Designing a minibinder against a phage acyl carrier protein

The target is an acyl carrier protein from Caudoviricetes: MKLTGKQIRETKKYLADKLGFYLEDIKDGAHLNDDLGVDSLDAIEILMEIELRFNIKIEDEEAYKCITVLDVINLIELYNK

The starting minibinder is: SEEEEIEALREELEEAQENLEYHREGFRNMDDIIARIRKEAGGDESEEEIQERIQEVESEAKENLREALALVEEAEEELEEALD

This is the structural model for those sequences.
């Protein structure tokens, strides 16, 4: 189920706050590791926070495939009920 | 009083944040824990048995981290509501 514009902004705001960026820096094409500096602990916490906020359970194998912010949004939409 | 309630909620949030950091550190030490499991494995344990023990420790650490994150989220929501 597609995310609303509000849900997308809130997800990007979470990423910005956690990773130390401004909201406008969290572009769809930004690479989680290369551009935003997401390390392995960050990735686990981001996944868990998303699961909490959307009340979903994402398989680790699918989460591992995310490279960009847009990949994260698309993954949430795939699991969103 | 409203001020006393807000201070109690701030203390709960601080405690939840400290708990989260405790479990983050546990996760950061996972490589050391895995190495100890392999060192303590007896000659009778197969690689499959060792991997099952490692997976159990990893799964428990992940669940503890998940619960800690949920407690922080809940404490933040309660404080935000009290400030409204």

All structures here are computed, as is every verdict on whether binding rises, falls or holds; nothing was measured.

Is this binder improved by mutating leucine 65 to phenylalanine?

Prediction: It appears not; binding worsens sharply. In the starting design, our parent, Leu65 sits on the binder's second helix and rests against the target's Met48. With phenylalanine, the model cannot place the binder reliably, so there are no new contacts to read. The rigid ring may fit poorly where leucine did.

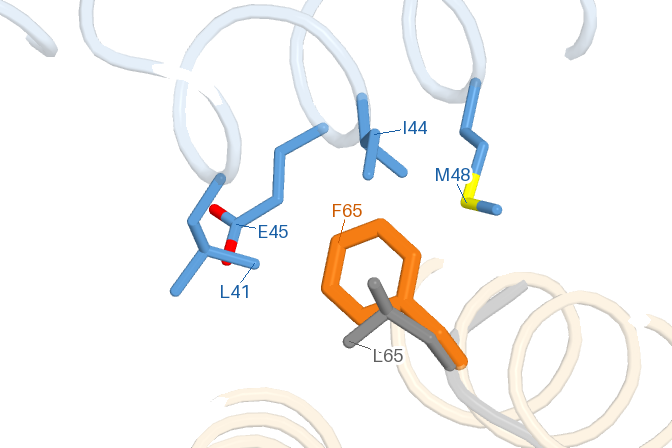
Leucine 65 to phenylalanine, overlaid on the parent's pose, with the old side chain gray, the new one orange, and the target's Leu41, Ile44, Glu45 and Met48 blue. Throughout, dashed lines are the polar contacts of just the one model drawn; the discussion ignores those that don't recur across predictions.

How would you characterise the impact of arginine 66 to leucine on the bound state?

Prediction: The bound state is strongly destabilised. Arg66, also on the second helix, lies against the target's Met48 and forms a salt bridge with its Glu51, though near its positive Lys57. Leucine can offer hydrophobic contact but no charge, which may be why the pose becomes uncertain.

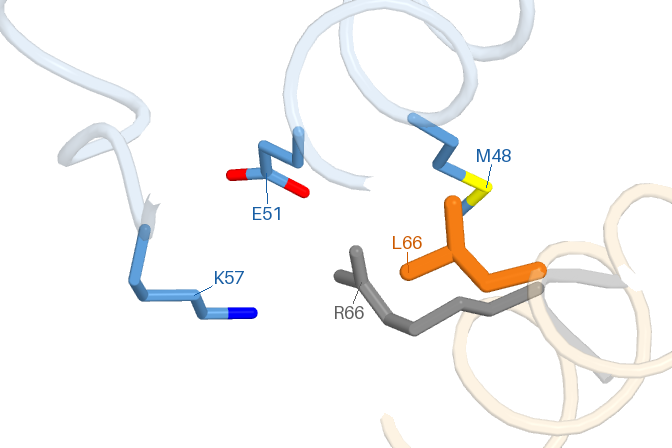
Arginine 66 to leucine, overlaid on the parent's pose, with the target's Met48, Glu51 and Lys57.

Suppose you only have budget for variants that improve binding. Does phenylalanine 27 to alanine qualify?

Prediction: It doesn't; binding drops steeply. From the binder's first helix, Phe27 covers the target's Leu41 and Ile44. Alanine's methyl group would leave much of that greasy patch bare, and no dependable complex emerges, suggesting that the ring is an anchor.

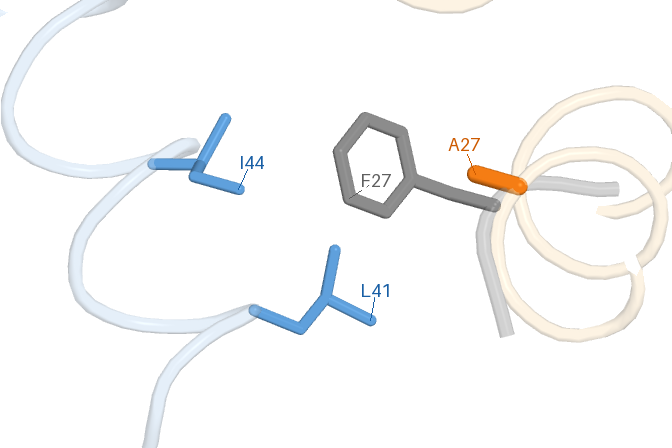
Phenylalanine 27 to alanine, overlaid on the parent's pose, with the target's Leu41 and Ile44.

Is the binder improved by leucine 65 to methionine?

Prediction: It appears not; binding worsens, though less than with phenylalanine. Methionine is hydrophobic and close to leucine in size, yet the binder's placement is again doubtful. The contact with the target's Met48 may depend on leucine's branched shape.

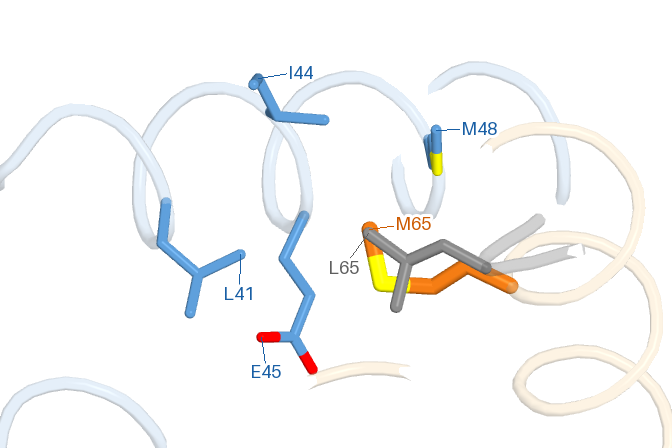
Leucine 65 to methionine, with the target's Leu41, Ile44, Glu45 and Met48.

What does leucine 65 to tyrosine do to the bound state?

Prediction: It destabilises it greatly. Leucine's contact with the target's Met48 gives way to an unresolved arrangement. Tyrosine shares phenylalanine's flat ring, so the same mismatch of shape could be at work.

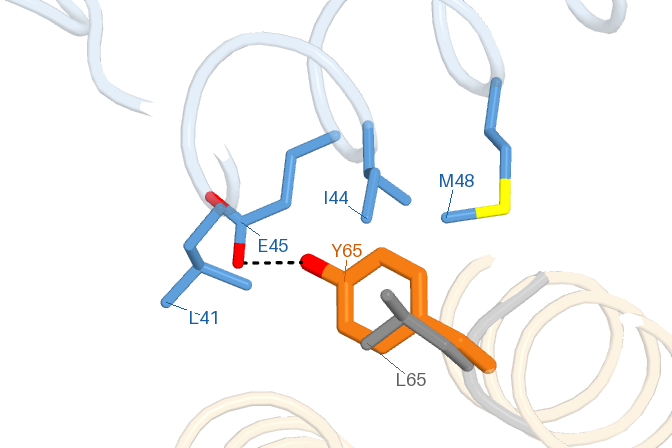
Leucine 65 to tyrosine, with the target's Leu41, Ile44, Glu45 and Met48.

If only gains in binding are worth paying for, does leucine 69 to arginine qualify?

Prediction: It doesn't; binding is about flat. Leu69, on the second helix, touches the target's Glu45 and Met48. Arginine leaves Met48 but stays against Glu45, hydrogen-bonds to its backbone and makes salt bridges with Glu45 and Glu49, while approaching the target's positive Lys18. The target's Leu52 also exchanges the binder's Ala70 for Glu73 as a partner. Gains and losses seem to cancel, and the parent keeps leucine.

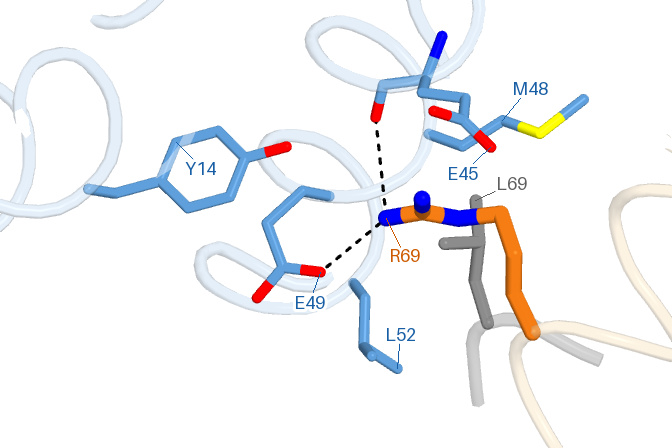
Leucine 69 to arginine, with the target's Tyr14, Glu45, Met48, Glu49 and Leu52.

Is the binder improved by phenylalanine 27 to tyrosine together with arginine 66 to tryptophan?

Prediction: It appears not; binding worsens. Tyr27 covers the target's Leu41 and Ile44 as phenylalanine did. Trp66 spreads across the target's Met48 and Leu52 but gives up the salt bridge to Glu51. That loss is a plausible cause, although the two mutations cannot be separated here.

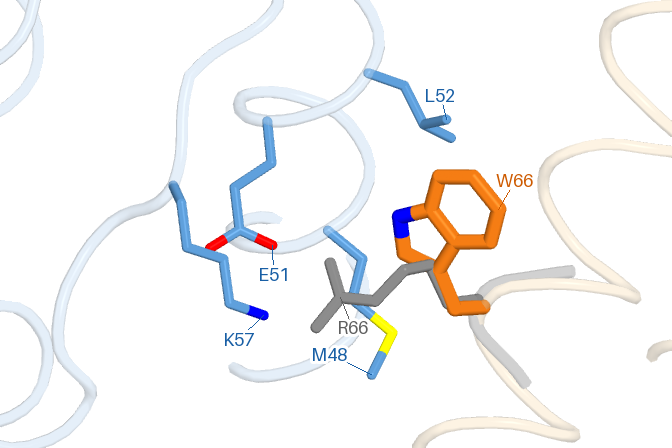
Arginine 66 to tryptophan, with the target's Met48, Glu51, Leu52 and Lys57.

How would you describe the effect of arginine 66 to alanine on the bound state?

Prediction: The bound state is severely destabilised, with no trustworthy pose. Alanine removes both the long stem that lay on the target's Met48 and the charge that paired with its Glu51. Any relief from repulsion by the target's Lys57 seems too small to compensate.

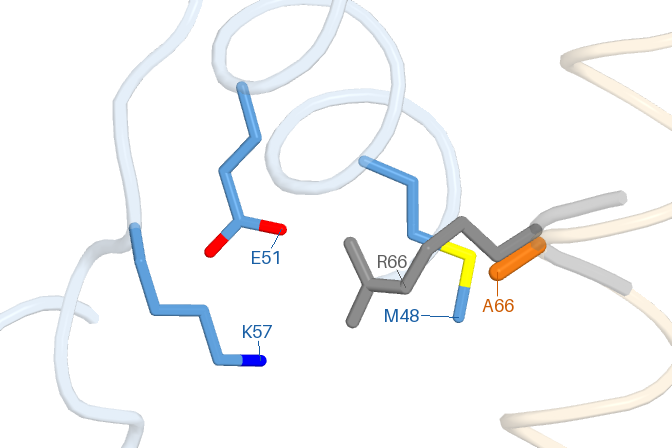
Arginine 66 to alanine, overlaid on the parent's pose, with the target's Met48, Glu51 and Lys57.

On a budget reserved for improvements, does arginine 66 to valine qualify?

Prediction: It doesn't; binding falls a long way, and the docking is uncertain. Valine is short, uncharged and a poor helix former. Like leucine and alanine, it cannot pair with the target's Glu51, which points to a need for reach and positive charge.

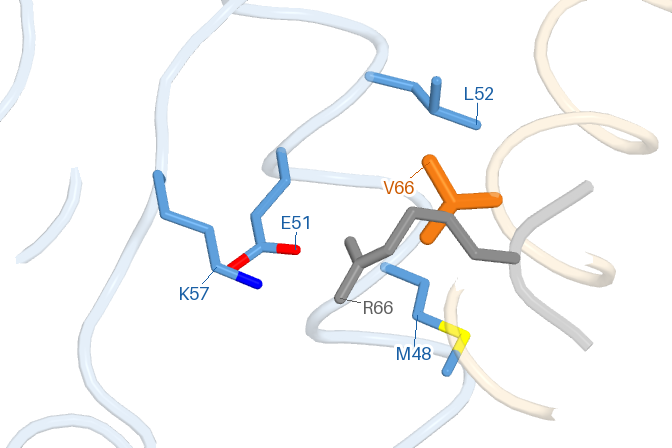
Arginine 66 to valine, overlaid on the parent's pose, with the target's Met48, Glu51, Leu52 and Lys57.

Is the binder improved by arginine 66 to lysine combined with glutamate 73 to leucine?

Prediction: It appears so; binding strengthens. Lys66 preserves the contacts with the target's Met48 and Glu51 and adds Leu52. Farther along the second helix, Glu73 sat near the target's equally negative Glu49; leucine removes that repulsion while only grazing Glu49, Leu52 and Arg53. The binder's Lys62 loses its salt bridge to the target's Asp60. Either mutation could account for the gain, and both enter the new parent.

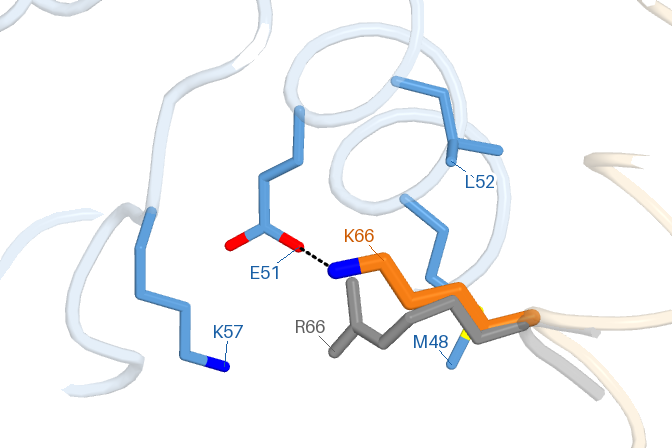
Arginine 66 to lysine, with the target's Met48, Glu51, Leu52 and Lys57.

How does arginine 24 to glutamate affect the bound state?

Prediction: The bound state is stabilised. Arg24, on the first helix, lay against the target's Leu41 and Glu45, forming a salt bridge with Glu45 but sitting near the positive Lys18. Glutamate still touches Leu41 and Glu45 and escapes the repulsion from Lys18, yet now faces a like charge in Glu45. The relief may outweigh the cost, but the contacts alone do not settle it. Glu24 joins the parent.

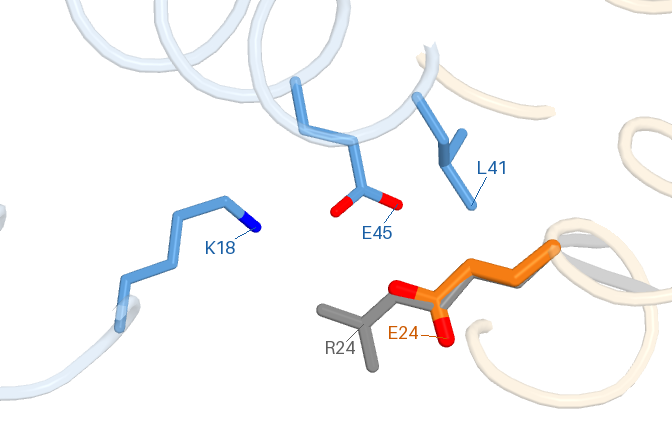
Arginine 24 to glutamate, with the target's Lys18, Leu41 and Glu45.

You can afford only variants that raise binding. Does leucine 73 to tyrosine qualify?

Prediction: It doesn't; binding goes down sharply. Tyrosine presses against the target's Leu52 and Arg53, which leucine merely brushed. However, the binder's Lys62 loses the target's Met48, and its Lys66 loses both Leu52 and the Glu51 salt bridge. The larger ring appears to win its own contacts by displacing more useful ones.

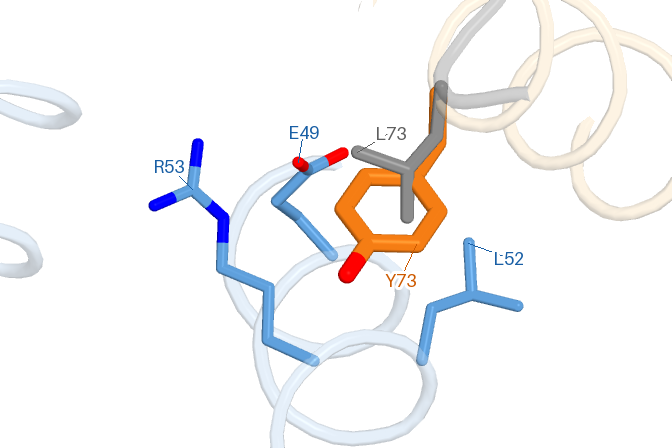
Leucine 73 to tyrosine, with the target's Glu49, Leu52 and Arg53.

Is the binder improved by glutamate 24 to arginine along with leucine 73 to phenylalanine?

Prediction: It appears not; binding worsens greatly. Arg24 recovers its salt bridge to the target's Glu45 and its unfavorable approach to Lys18, while Phe73 lies on the target's Leu52 and Arg53. The binder's Lys62 and Leu65 slide off the target's Met48, to Ile44 and Leu41 respectively, and Lys66 loses Glu51. This resembles the disruption with Tyr73, but restoring arginine undoes an earlier gain, so both mutations may contribute.

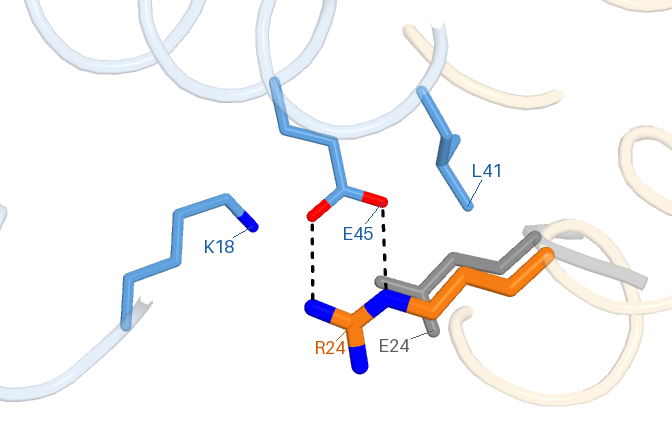
Glutamate 24 to arginine, with the target's Lys18, Leu41 and Glu45.

In the current parent, how would you characterise the impact of leucine 65 to tyrosine?

Prediction: The bound state is heavily destabilised. Leu65 still meets the target's Met48 in this parent, and tyrosine again leaves the complex poorly defined. The changes at binder positions 24, 66 and 73 do not seem to have made room for a ring.

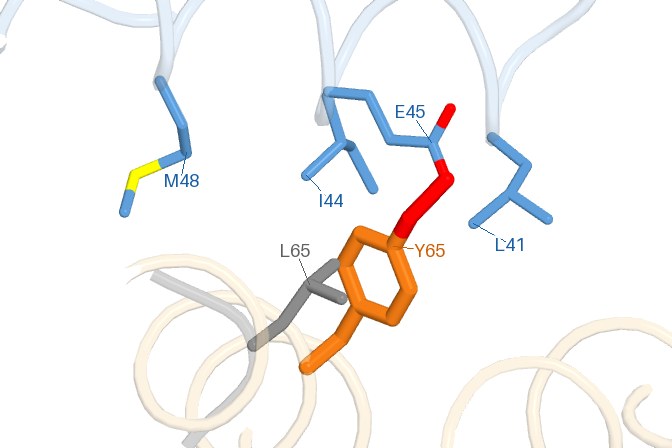
Leucine 65 to tyrosine, with the target's Leu41, Ile44, Glu45 and Met48.

With funds only for stronger binders, does leucine 65 to glutamine qualify?

Prediction: It doesn't; binding declines steeply and the model finds no convincing placement. Glutamine is roughly leucine's size but offers a polar amide to the target's hydrophobic Met48. Taken with the methionine and aromatic variants, this suggests that both shape and hydrophobicity matter.

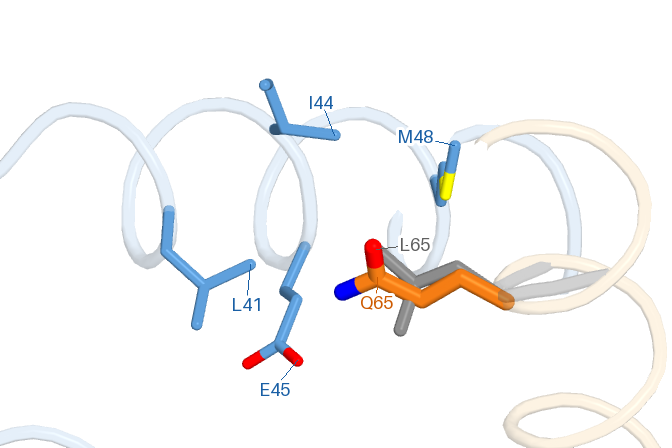
Leucine 65 to glutamine, overlaid on the parent's pose, with the target's Leu41, Ile44, Glu45 and Met48.

Is the binder improved by alanine 70 to tyrosine?

Prediction: It appears not; binding is much worse. Ala70, on the second helix, touches the target's Leu52 with just a methyl group, implying a close approach. Tyrosine probably needs more room than exists there, and the pose can no longer be trusted.

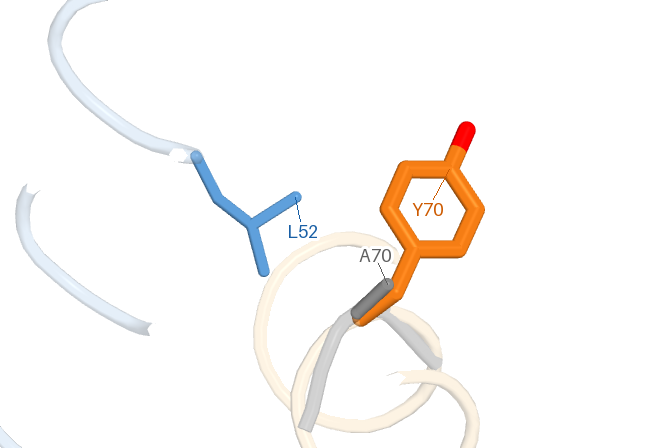
Alanine 70 to tyrosine, with the target's Leu52.

What is the effect of glycine 26 to proline on the bound state?

Prediction: The bound state is stabilised. Position 26, in the binder's first helix, makes no lasting contact with the target as either residue. The visible change is distant: the binder's Leu73 now settles against the target's Leu52 and Arg53. Proline restricts the backbone and often kinks helices, so it may adjust how the binder sits, though that is conjecture. Pro26 is carried into the parent.

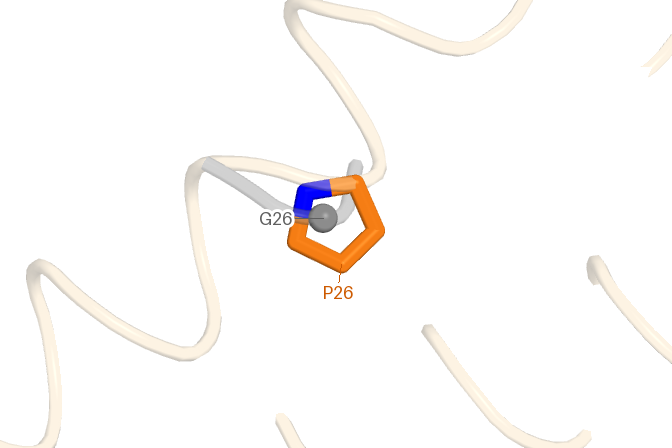
Glycine 26 to proline, with no target residue near enough to be drawn.

If your budget covers only improved binding, does glutamate 24 to histidine plus lysine 66 to tyrosine qualify?

Prediction: It doesn't; binding drops substantially. His24 hydrogen-bonds to the target's Glu45 but leaves Leu41. Tyr66 keeps the target's Met48 and Leu52 but forfeits the Glu51 salt bridge. The binder's Leu69 shifts from the target's Glu45 toward Glu49 and Leu52, and its Leu73 trades Arg53 for Glu49. The lost bridge fits the pattern at position 66, but histidine may share the blame.

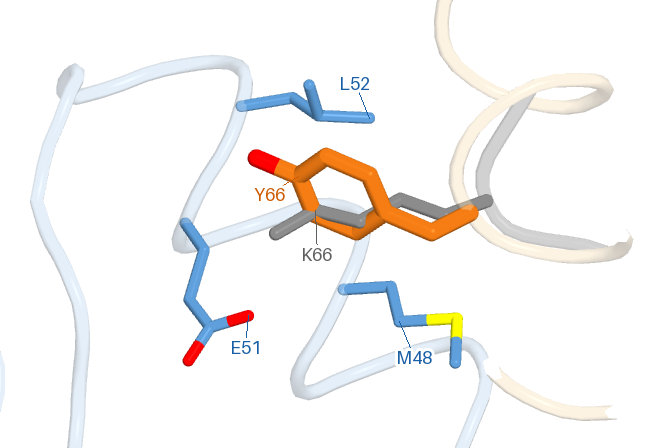
Lysine 66 to tyrosine, with the target's Met48, Glu51 and Leu52.

The best design overall carries arginine 24 to glutamate, glycine 26 to proline, arginine 66 to lysine and glutamate 73 to leucine. It is predicted to bind far better than the start, with a confidently modelled interface.

Its sequence is: SEEEEIEALREELEEAQENLEYHEEPFRNMDDIIARIRKEAGGDESEEEIQERIQEVESEAKENLKEALALVLEAEEELEEALD

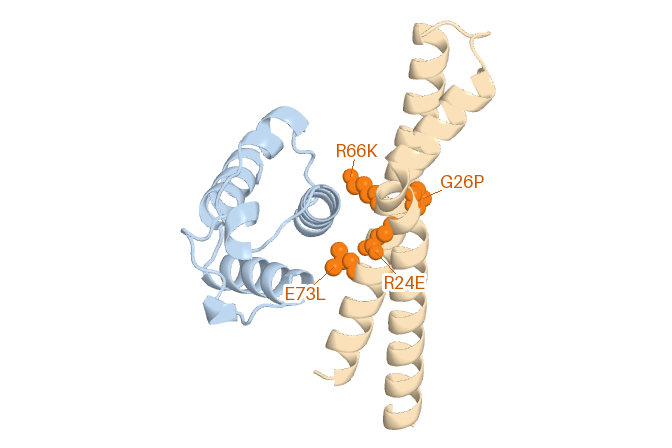
The final complex, with the target pale blue, the binder pale orange and the side chains that differ from the start as orange spheres.

What does this target want? The predictions favor covering its helical hydrophobic strip of Leu41, Ile44, Met48 and Leu52 with closely fitting side chains. On the binder, that means a ring like Phe27 over Leu41 and Ile44, leucine specifically at 65 against Met48, and a small residue at 70 against Leu52. Lys62 and Leu69 also help cover Met48, although position 69 tolerates arginine. Position 66 favors a long, positive side chain that crosses Met48 to reach Glu51.

At the edges, the predictions favor glutamate over arginine at binder position 24, leucine at 73, and proline at 26, which seems to act indirectly. They argue against aromatic rings at 65, 70 and 73, trimming Phe27, and neutralising position 66. A new contact is worth pursuing only if the binder keeps its modelled hold on the target's Met48 and Glu51.